Side-chain replacements in a minibinder against a haloacid dehalogenase-like hydrolase

The starting design was an 82-residue helical minibinder, modelled with its first two helices against a haloacid dehalogenase-like hydrolase from Desulfovibrionaceae.

Target sequence: MILGIDFDNTLVCYDGLFHAAARERGLIPESVPRSKQGVRDYLRAVGREDDFTVLQGYVYGPGIRNASPFPYAVEGIRALLASGAEVCIISHKTRTPILGPRYDLHQAALDWLREQHFFAEGMLTPDRVFLEESKEAKAGRIADMGCTHFVDDLPEFFRLPQFPQDTRRMLFSPQSRNAVSDESWLCFHSWRAICRYCMRHGD

Starting binder sequence: NSSDEESFRRLMRALRRFLRAARRRSSSSSSSSSSSSARRSSSRVAKARFALRVQARRLLRKGGAGVRRLARLIWRLFFSDE

In silico complex, binder last:
């Protein structure tokens, strides 16, 4: 098994962080829904979507230090590596934010992976992390690596024409029991479920 | 078969990328390059080496006789200390 894994919203849980960061900056009233989408929808409705884009640069940059891994993500990856699976991280991530301060988003991601023990003994190494500057480059990396399986939270990424047809689509949907899926897709609500599947089919 | 052909293409692409990255690092080392440029060059070599290792190991496990012989040669040349 050659397993590729997305980074944002697949390993990194940003729950509540957009709302908290927007509140700190006086961008939203407290009544706005706590979700990322709630924050974005409010700012768009009041003509401040650029402020949301700047906020996103902060959350993915220095703000990532406040994010936790999804439950069982660290333990699951350790178990998969110990079973002899090849595991790598393949993410679409620009070096700097589109708007606002020019944080090094690649370094922020690598620092977070180290802090959260993804580079501990028996885990990944930095050379297994691929941060691609476009969705097309991400899909090309998945194809070039020969990923047999790819875990991602975004259905629209799996719909890209460049997504390799030989790669099994594993949709990660931790917040929804009614996740949208194509019949050719696998759907998972937890890292424990992902790891259980990979252990059964890892030959 | 078509599975071995695609696996062979991936292996050869990974090999070419690794050799290209290693060549660029060698050229960068012999010139007065910045510390950050040297780190990025070393990182690209390490990533390309990992990608090559993945392809070689896959063929050693599941490749046909011809592609397995090639994968063993690549492993001996670049990964024999692992």
């Amino acid at each position: 098994m050659i397993l590729g894994i997305d980074f944002d919203n697949t390993l990194v849980c940003y729950d509540g962080l957009f709302h908290a960061a927007a509140r700190e900056r006086g961008l939203i009233p407290e009544s706005v829904p706590r979700s990322k989408q709630g924050v974005r929808d409010y700012l768009r409705a009041v003509g401040r979507e650029d402020d949301f884009t700047v906020l996103q640069g902060y959350v993915y940059g220095p703000g990532i230090r406040n994010a936790s891994p999804f439950p069982y993500a660290v333990e699951g990856i350790r178990a998969l590596l110990a079973s002899g699976a090849e595991v790598c991280i393949i993410s679409h991530k620009t070096r700097t934010p589109i708007l606002g301060p020019r944080y090094d988003l690649h370094q922020a991601a690598l620092d977070w992976l180290r802090e959260q023990h993804f580079f501990a003994e028996g885990m990944l190494t930095p050379d297994r992390v691929f941060l691609e500057e476009s969705k097309e480059a991400k899909a090309g990396r998945i194809a070039d690596m020969g990923c047999t399986h790819f875990v991602d939270d975004l259905p629209e990424f799996f719909r890209l024409p460049q997504f390799p047809q030989d790669t099994r689509r594993m949709l990660f949907s931790p917040q929804s029991r009614n996740a949208v899926s194509d019949e050719s897709w696998l759907c998972f609500h937890s890292w424990r479920a992902i790891c259980r599947y990979c252990m059964r089919h890892g030959d | 078969n078509s599975s071995d052909e695609e696996s062979f293409r991936r292996l050869m692409r990974a090999l070419r990328r690794f050799l290209r990255a290693a060549r660029r690092r060698s050229s960068s080392s012999s010139s007065s390059s910045s510390s950050s440029s040297a780190r990025r060059s070393s990182s690209r070599v390490a990533k390309a080496r990992f990608a090559l290792r993945v392809q070689a190991r896959r063929l050693l496990r599941k490749g046909g006789a011809g592609v397995r012989r090639l994968a063993r040669l690549i492993w001996r040349l670049f990964f024999s200390d692992e």

The binder's second helix lay across the target's strand residues Ile2, Glu86, Cys88 and Phe130 and the helical Met145, while its first helix presented arginines to the target's Ala143 and Asp144. All structures were computed, and every effect came from comparing predicted interfaces, not from measurement. Each trial modified the best design so far, termed the reference. Replaced residues belong to the binder, and their contact partners to the target.

Trial 1. Introducing Glu6 to Lys and Lys47 to Arg increased the predicted affinity. In the first helix, Glu6 had lain near the like-charged Asp166; lysine removed that repulsion without yet making a steady contact. In the second, Arg47 still rested against Asp127 and Phe130 but lost the lysine's hydrogen bond to the Val129 backbone. Charge relief is a plausible explanation, though neither replacement was isolated. Both were carried forward.

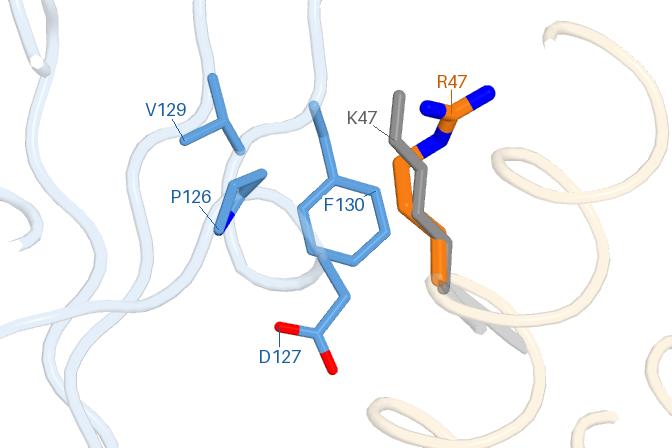
Lys47 to Arg near the target's Asp127, Val129 and Phe130, with the old side chain gray, the new one orange and target residues blue. Dashes in these pictures mark polar contacts in a single prediction; the description keeps to bonds found in a majority of the models.

Trial 2. Predicted binding under Phe50 to Glu and Arg58 to Glu was severely impaired, and no reliable complex emerged. Phe50, in the second helix, had covered Cys88, Asp127, Arg128, Phe130 and Met145, while Arg58 had hydrogen-bonded to the Gly146 backbone. A carboxylate is probably ill suited to either role.

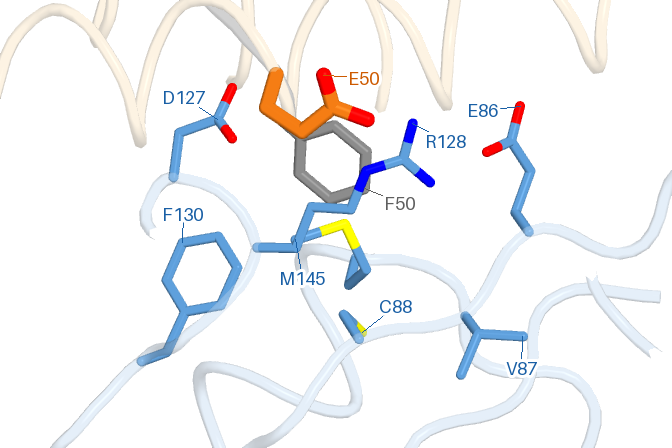
Phe50 to Glu, laid onto the reference pose, near the target's Cys88, Phe130 and Met145.

Trial 3. The Phe50 to His variant looked like a far worse binder than the reference in the prediction, which could not place it reliably. Histidine retains a ring but is smaller and more polar, suggesting that the patch around Phe130 and Met145 needs a broad hydrophobic face.

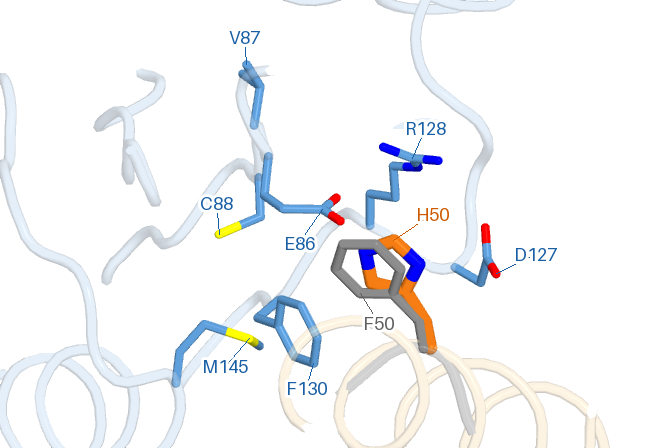
Phe50 to His, laid onto the reference pose, near the target's Arg128, Phe130 and Met145.

Trial 4. With Gln55 to Leu, the binder was predicted to bind much less strongly, and its position became uncertain. From the second helix, glutamine had hydrogen-bonded to the backbone of Met145. Leucine has no polar group and presumably left that backbone without a partner.

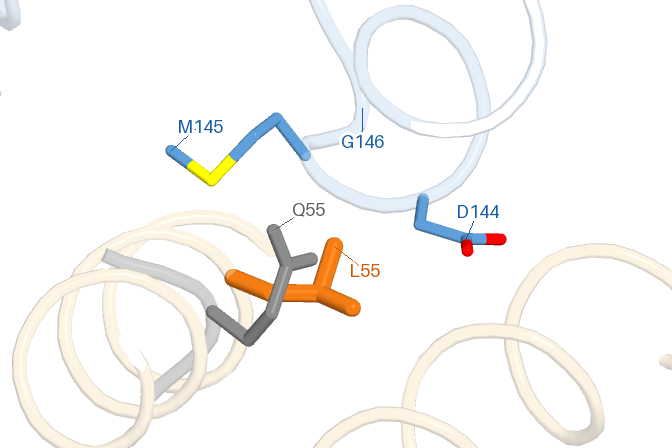
Gln55 to Leu beside the target's Asp144, Met145 and Gly146.

Trial 5. The variant carrying Arg53 to Glu and Val54 to Ile engaged the target far less strongly in the model, with no dependable docking. In the second helix, Arg53 had formed a salt bridge with Glu86, and Val54 had fitted against Ile2 and Met145. Charge reversal could repel Glu86 and isoleucine could crowd its site, but the effects were not separated.

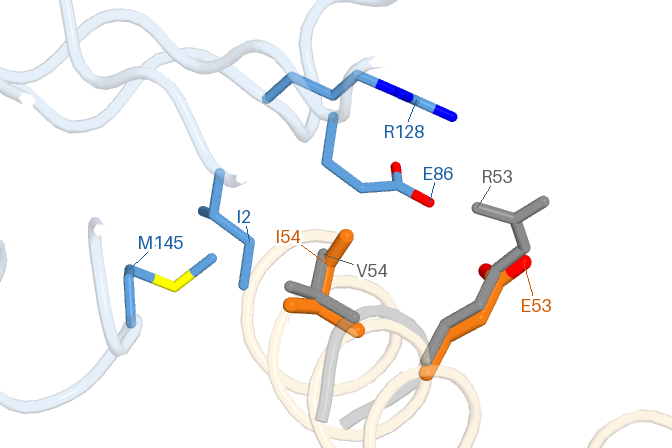
Arg53 to Glu and Val54 to Ile near the target's Ile2, Glu86, Arg128 and Met145.

Trial 6. Ala46 to Val greatly weakened predicted binding and left the complex ill defined. This second-helix alanine had only grazed Asp127, which hardly explains so large a loss. A branched side chain may lack room there or destabilize the helix.

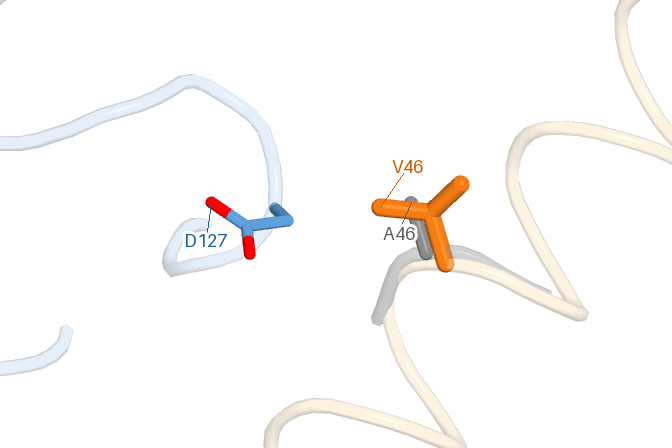
Ala46 to Val beside the target's Asp127.

Trial 7. Introducing Arg53 to Phe sharply decreased the predicted affinity, and no credible arrangement was found. Phenylalanine removed an unfavorable positive charge near Arg128, but could not form the salt bridge with Glu86. The bridge apparently mattered more than the repulsion.

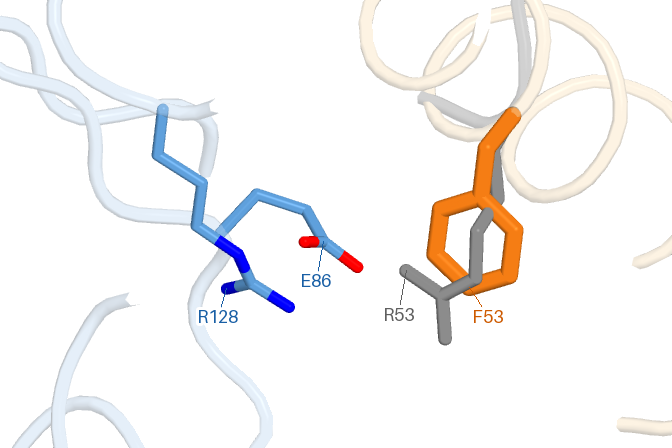
Arg53 to Phe near the target's Glu86 and Arg128.

Trial 8. Predicted binding under Ala51 to Val was improved. This second-helix alanine had touched only Met145, whereas valine also reached Phe130, although the neighboring Phe50 lost contact with Asp127. The added methyl groups probably filled spare room on the hydrophobic patch. This variant became the reference.

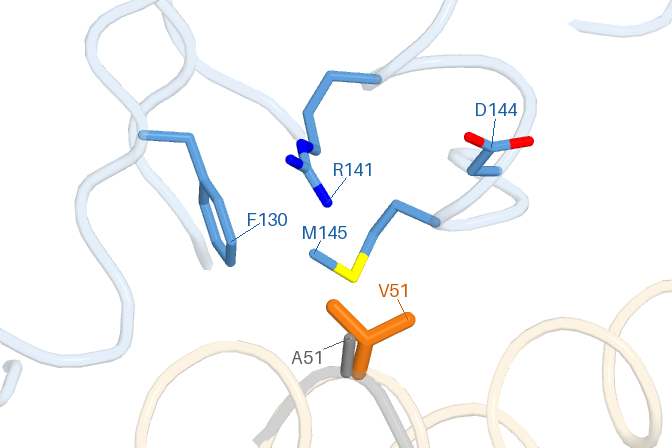
Ala51 to Val near the target's Phe130 and Met145.

Trial 9. The Ala38 to Val variant looked like neither a better nor a worse binder in the prediction. Neither side chain made a lasting target contact from this part of the second helix, and alanine was retained.

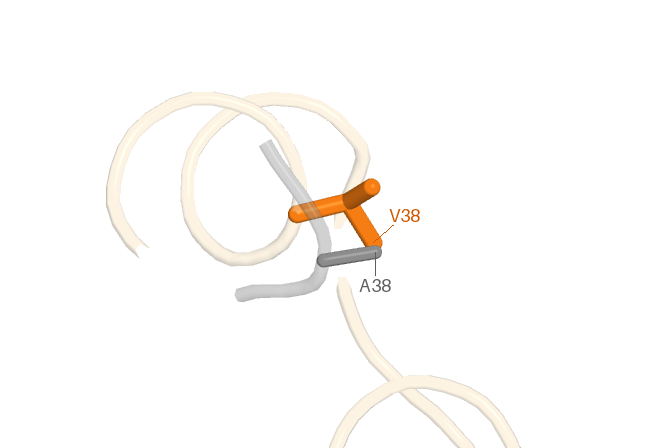
Ala38 to Val, with no target residue close enough to be drawn.

Trial 10. With Lys6 to Arg, Phe50 to Ile, Gln55 to Met and Arg61 to Ala, predicted binding was much weaker, and the binder could not be reliably positioned. In the reference, Lys6 now formed a salt bridge with Asp166, and Arg61, in the second helix, hydrogen-bonded to the Gly84 backbone. Losing the ring of Phe50 and the amide of Gln55 seems the likelier cause, given trials 3 and 4, but none was isolated.

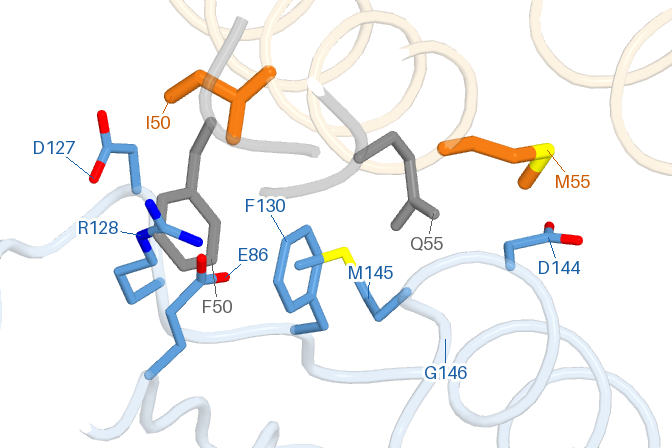
Phe50 to Ile and Gln55 to Met near the target's Phe130, Met145 and Gly146.

Trial 11. The variant with Arg10 to Tyr and Arg58 to Phe engaged the target far less strongly in the model. From the first helix, Arg10 had hydrogen-bonded to the Ala143 backbone and lain against Asp144 and Gly146; tyrosine kept only the Gly146 contact. Phe58 settled against Ile2, which arginine had merely brushed, while Arg57 stopped resting on Glu86. The new hydrophobic contact apparently could not offset these losses.

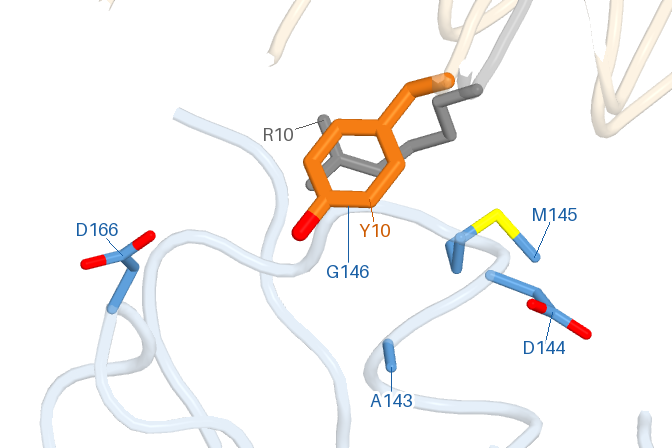
Arg10 to Tyr near the target's Ala143, Asp144 and Gly146.

Trial 12. The predicted consequence of Gln55 to Trp was weakened binding. Tryptophan lay against Met145 and Gly146 and hydrogen-bonded to the backbone of Asp144 instead of Met145. Arg10 gained a salt bridge with Asp144 but lost its Ala143 hydrogen bond and its close packing. Retaining a donor may explain why tryptophan cost less than leucine, while its bulk probably displaced Arg10.

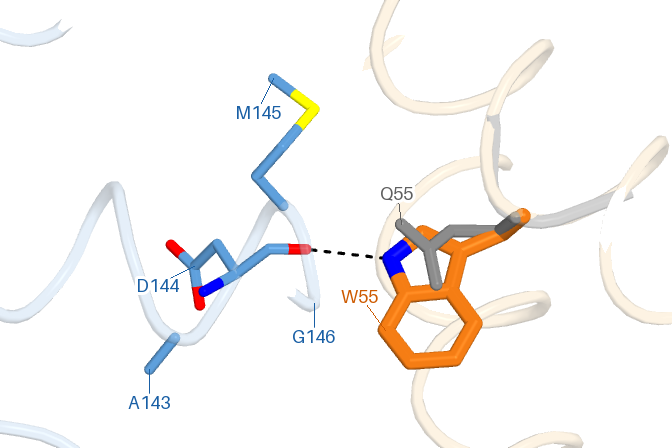
Gln55 to Trp near the target's Asp144, Met145 and Gly146.

Trial 13. Introducing Val54 to Asn greatly decreased the predicted affinity. Asparagine touched the same Ile2, Glu86 and Met145, but placed an amide in largely hydrophobic surroundings, probably at a cost in lost hydration. The interface also shifted: Gln55 gained a hydrogen bond to the Ala143 backbone, while Arg10 lost its own, along with its packing against Asp144 and Gly146.

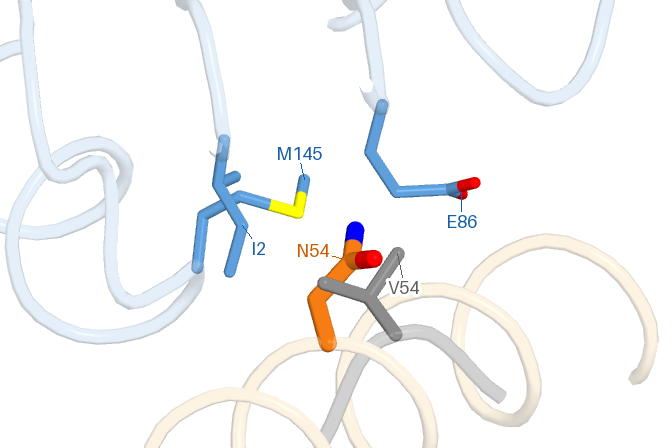
Val54 to Asn among the target's Ile2, Glu86 and Met145.

Trial 14. Predicted binding under Arg13 to Lys, Ser41 to Ala, Arg57 to Leu and Arg76 to Asp was improved. In the first helix, Lys13 preserved the salt bridge with Asp144 and added close packing against it. In the second, Leu57 gave up a salt bridge with Glu86 and only skimmed that residue. Positions 41 and 76, in the second and third helices, had no steady target contact before or after. The gain could not be assigned to one replacement, and all four were carried forward.

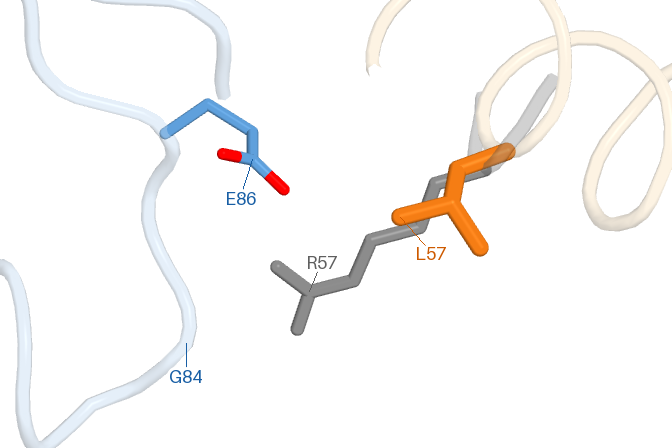
Arg57 to Leu near the target's Gly84 and Glu86.

Trial 15. The variant with Ala38 to Val and Arg58 to Gln looked about as good a binder as the reference in the prediction. Position 38 again stayed clear of the target. Gln58 lost the hydrogen bond to the Gly146 backbone and lightly touched Ile2, suggesting that this bond was dispensable. Neither replacement was kept.

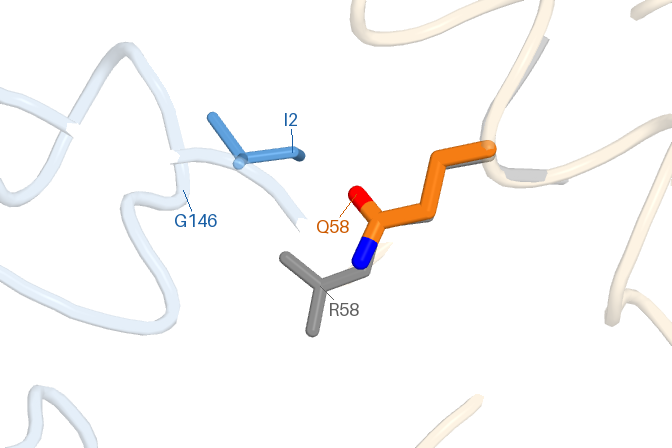
Arg58 to Gln near the target's Ile2 and Gly146.

Trial 16. The Lys62 to His variant was predicted to bind about as strongly as the reference. This second-helix lysine had only a glancing contact with Asp203 and histidine had no steady one, so little was presumably at stake. Lysine was retained.

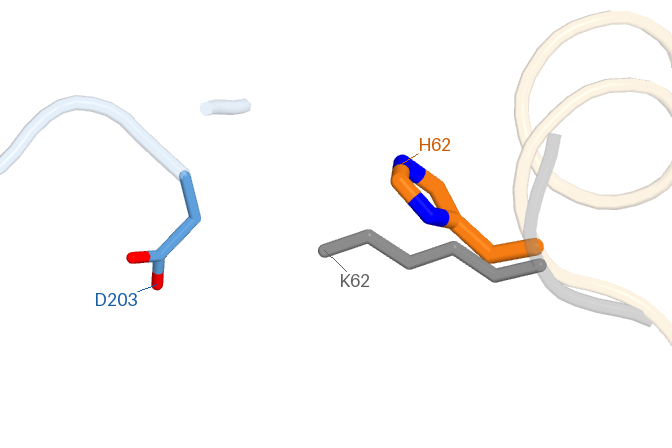
Lys62 to His near the target's Asp203.

Trial 17. The variant combining Lys6 to Leu, Val54 to Pro, Leu57 to Ala and Arg58 to Lys engaged the target far less strongly in the model, without a trustworthy placement. Leucine could not maintain the salt bridge with Asp166, and proline probably distorted the second helix where it met Ile2 and Met145. The individual contributions remained unresolved.

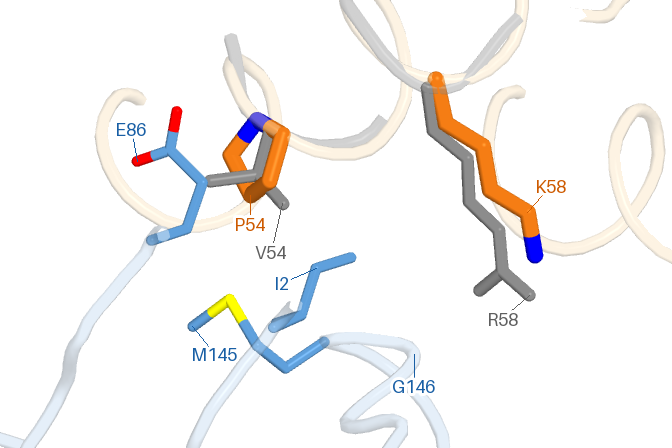
Val54 to Pro and Arg58 to Lys, laid onto the reference pose, near the target's Ile2, Met145 and Gly146.

Trial 18. Arg10 to His and Phe50 to Arg together greatly weakened predicted binding and yielded no convincing complex. Histidine may be too short to reach the Ala143 backbone, while arginine would bring charge onto Phe130 and Met145, beside the like-charged Arg128. Either could have contributed.

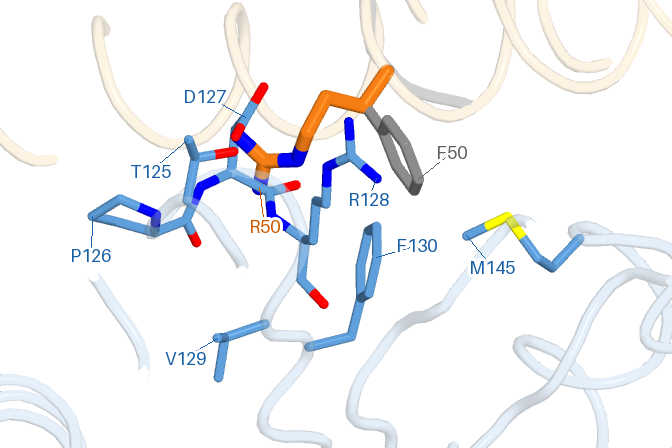
Phe50 to Arg, laid onto the reference pose, near the target's Arg128, Phe130 and Met145.

The best design was therefore that of trial 14, which accumulated Glu6 to Lys, Arg13 to Lys, Ser41 to Ala, Lys47 to Arg, Ala51 to Val, Arg57 to Leu and Arg76 to Asp. It was predicted to bind far better than the starting design, and its interface was modelled with confidence.

Final binder sequence: NSSDEKSFRRLMKALRRFLRAARRRSSSSSSSSSSSSARRASSRVARARFVLRVQALRLLRKGGAGVRRLARLIWDLFFSDE

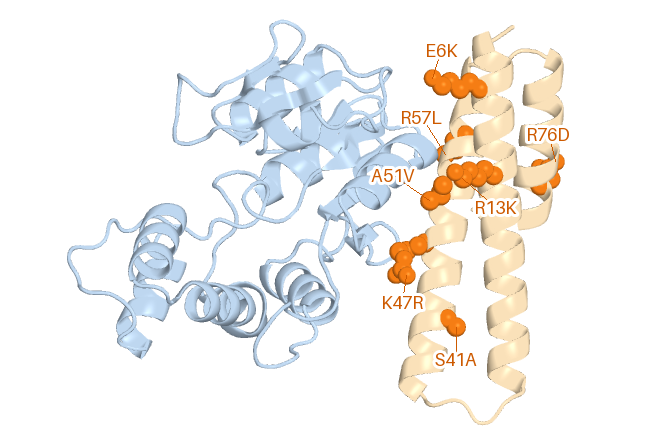
The final complex, with the target pale blue, the binder pale orange and side chains differing from the start as orange spheres.

The predictions favored a closely fitted hydrophobic center on the binder's second helix: phenylalanine at 50 and valine at 51 over the target's Phe130 and Met145, and valine at 54 against Ile2 and Met145. Around it, they favored Arg53 paired with Glu86, Gln55 bonded to the Met145 backbone, and a small residue at 46. On the first helix, the preferred design offered positive side chains, with Lys6 at Asp166, Arg10 at the Ala143 backbone, and Lys13 and Arg17 at Asp144, although these were never tested singly. Binder positions 38 and 62 tolerated change, as did 57 and 58 in some combinations. The predictions argued against polar or charged residues in the hydrophobic center, proline within the contact helix, added bulk at 46 or 55, and loss of the polar groups at 53 and 55.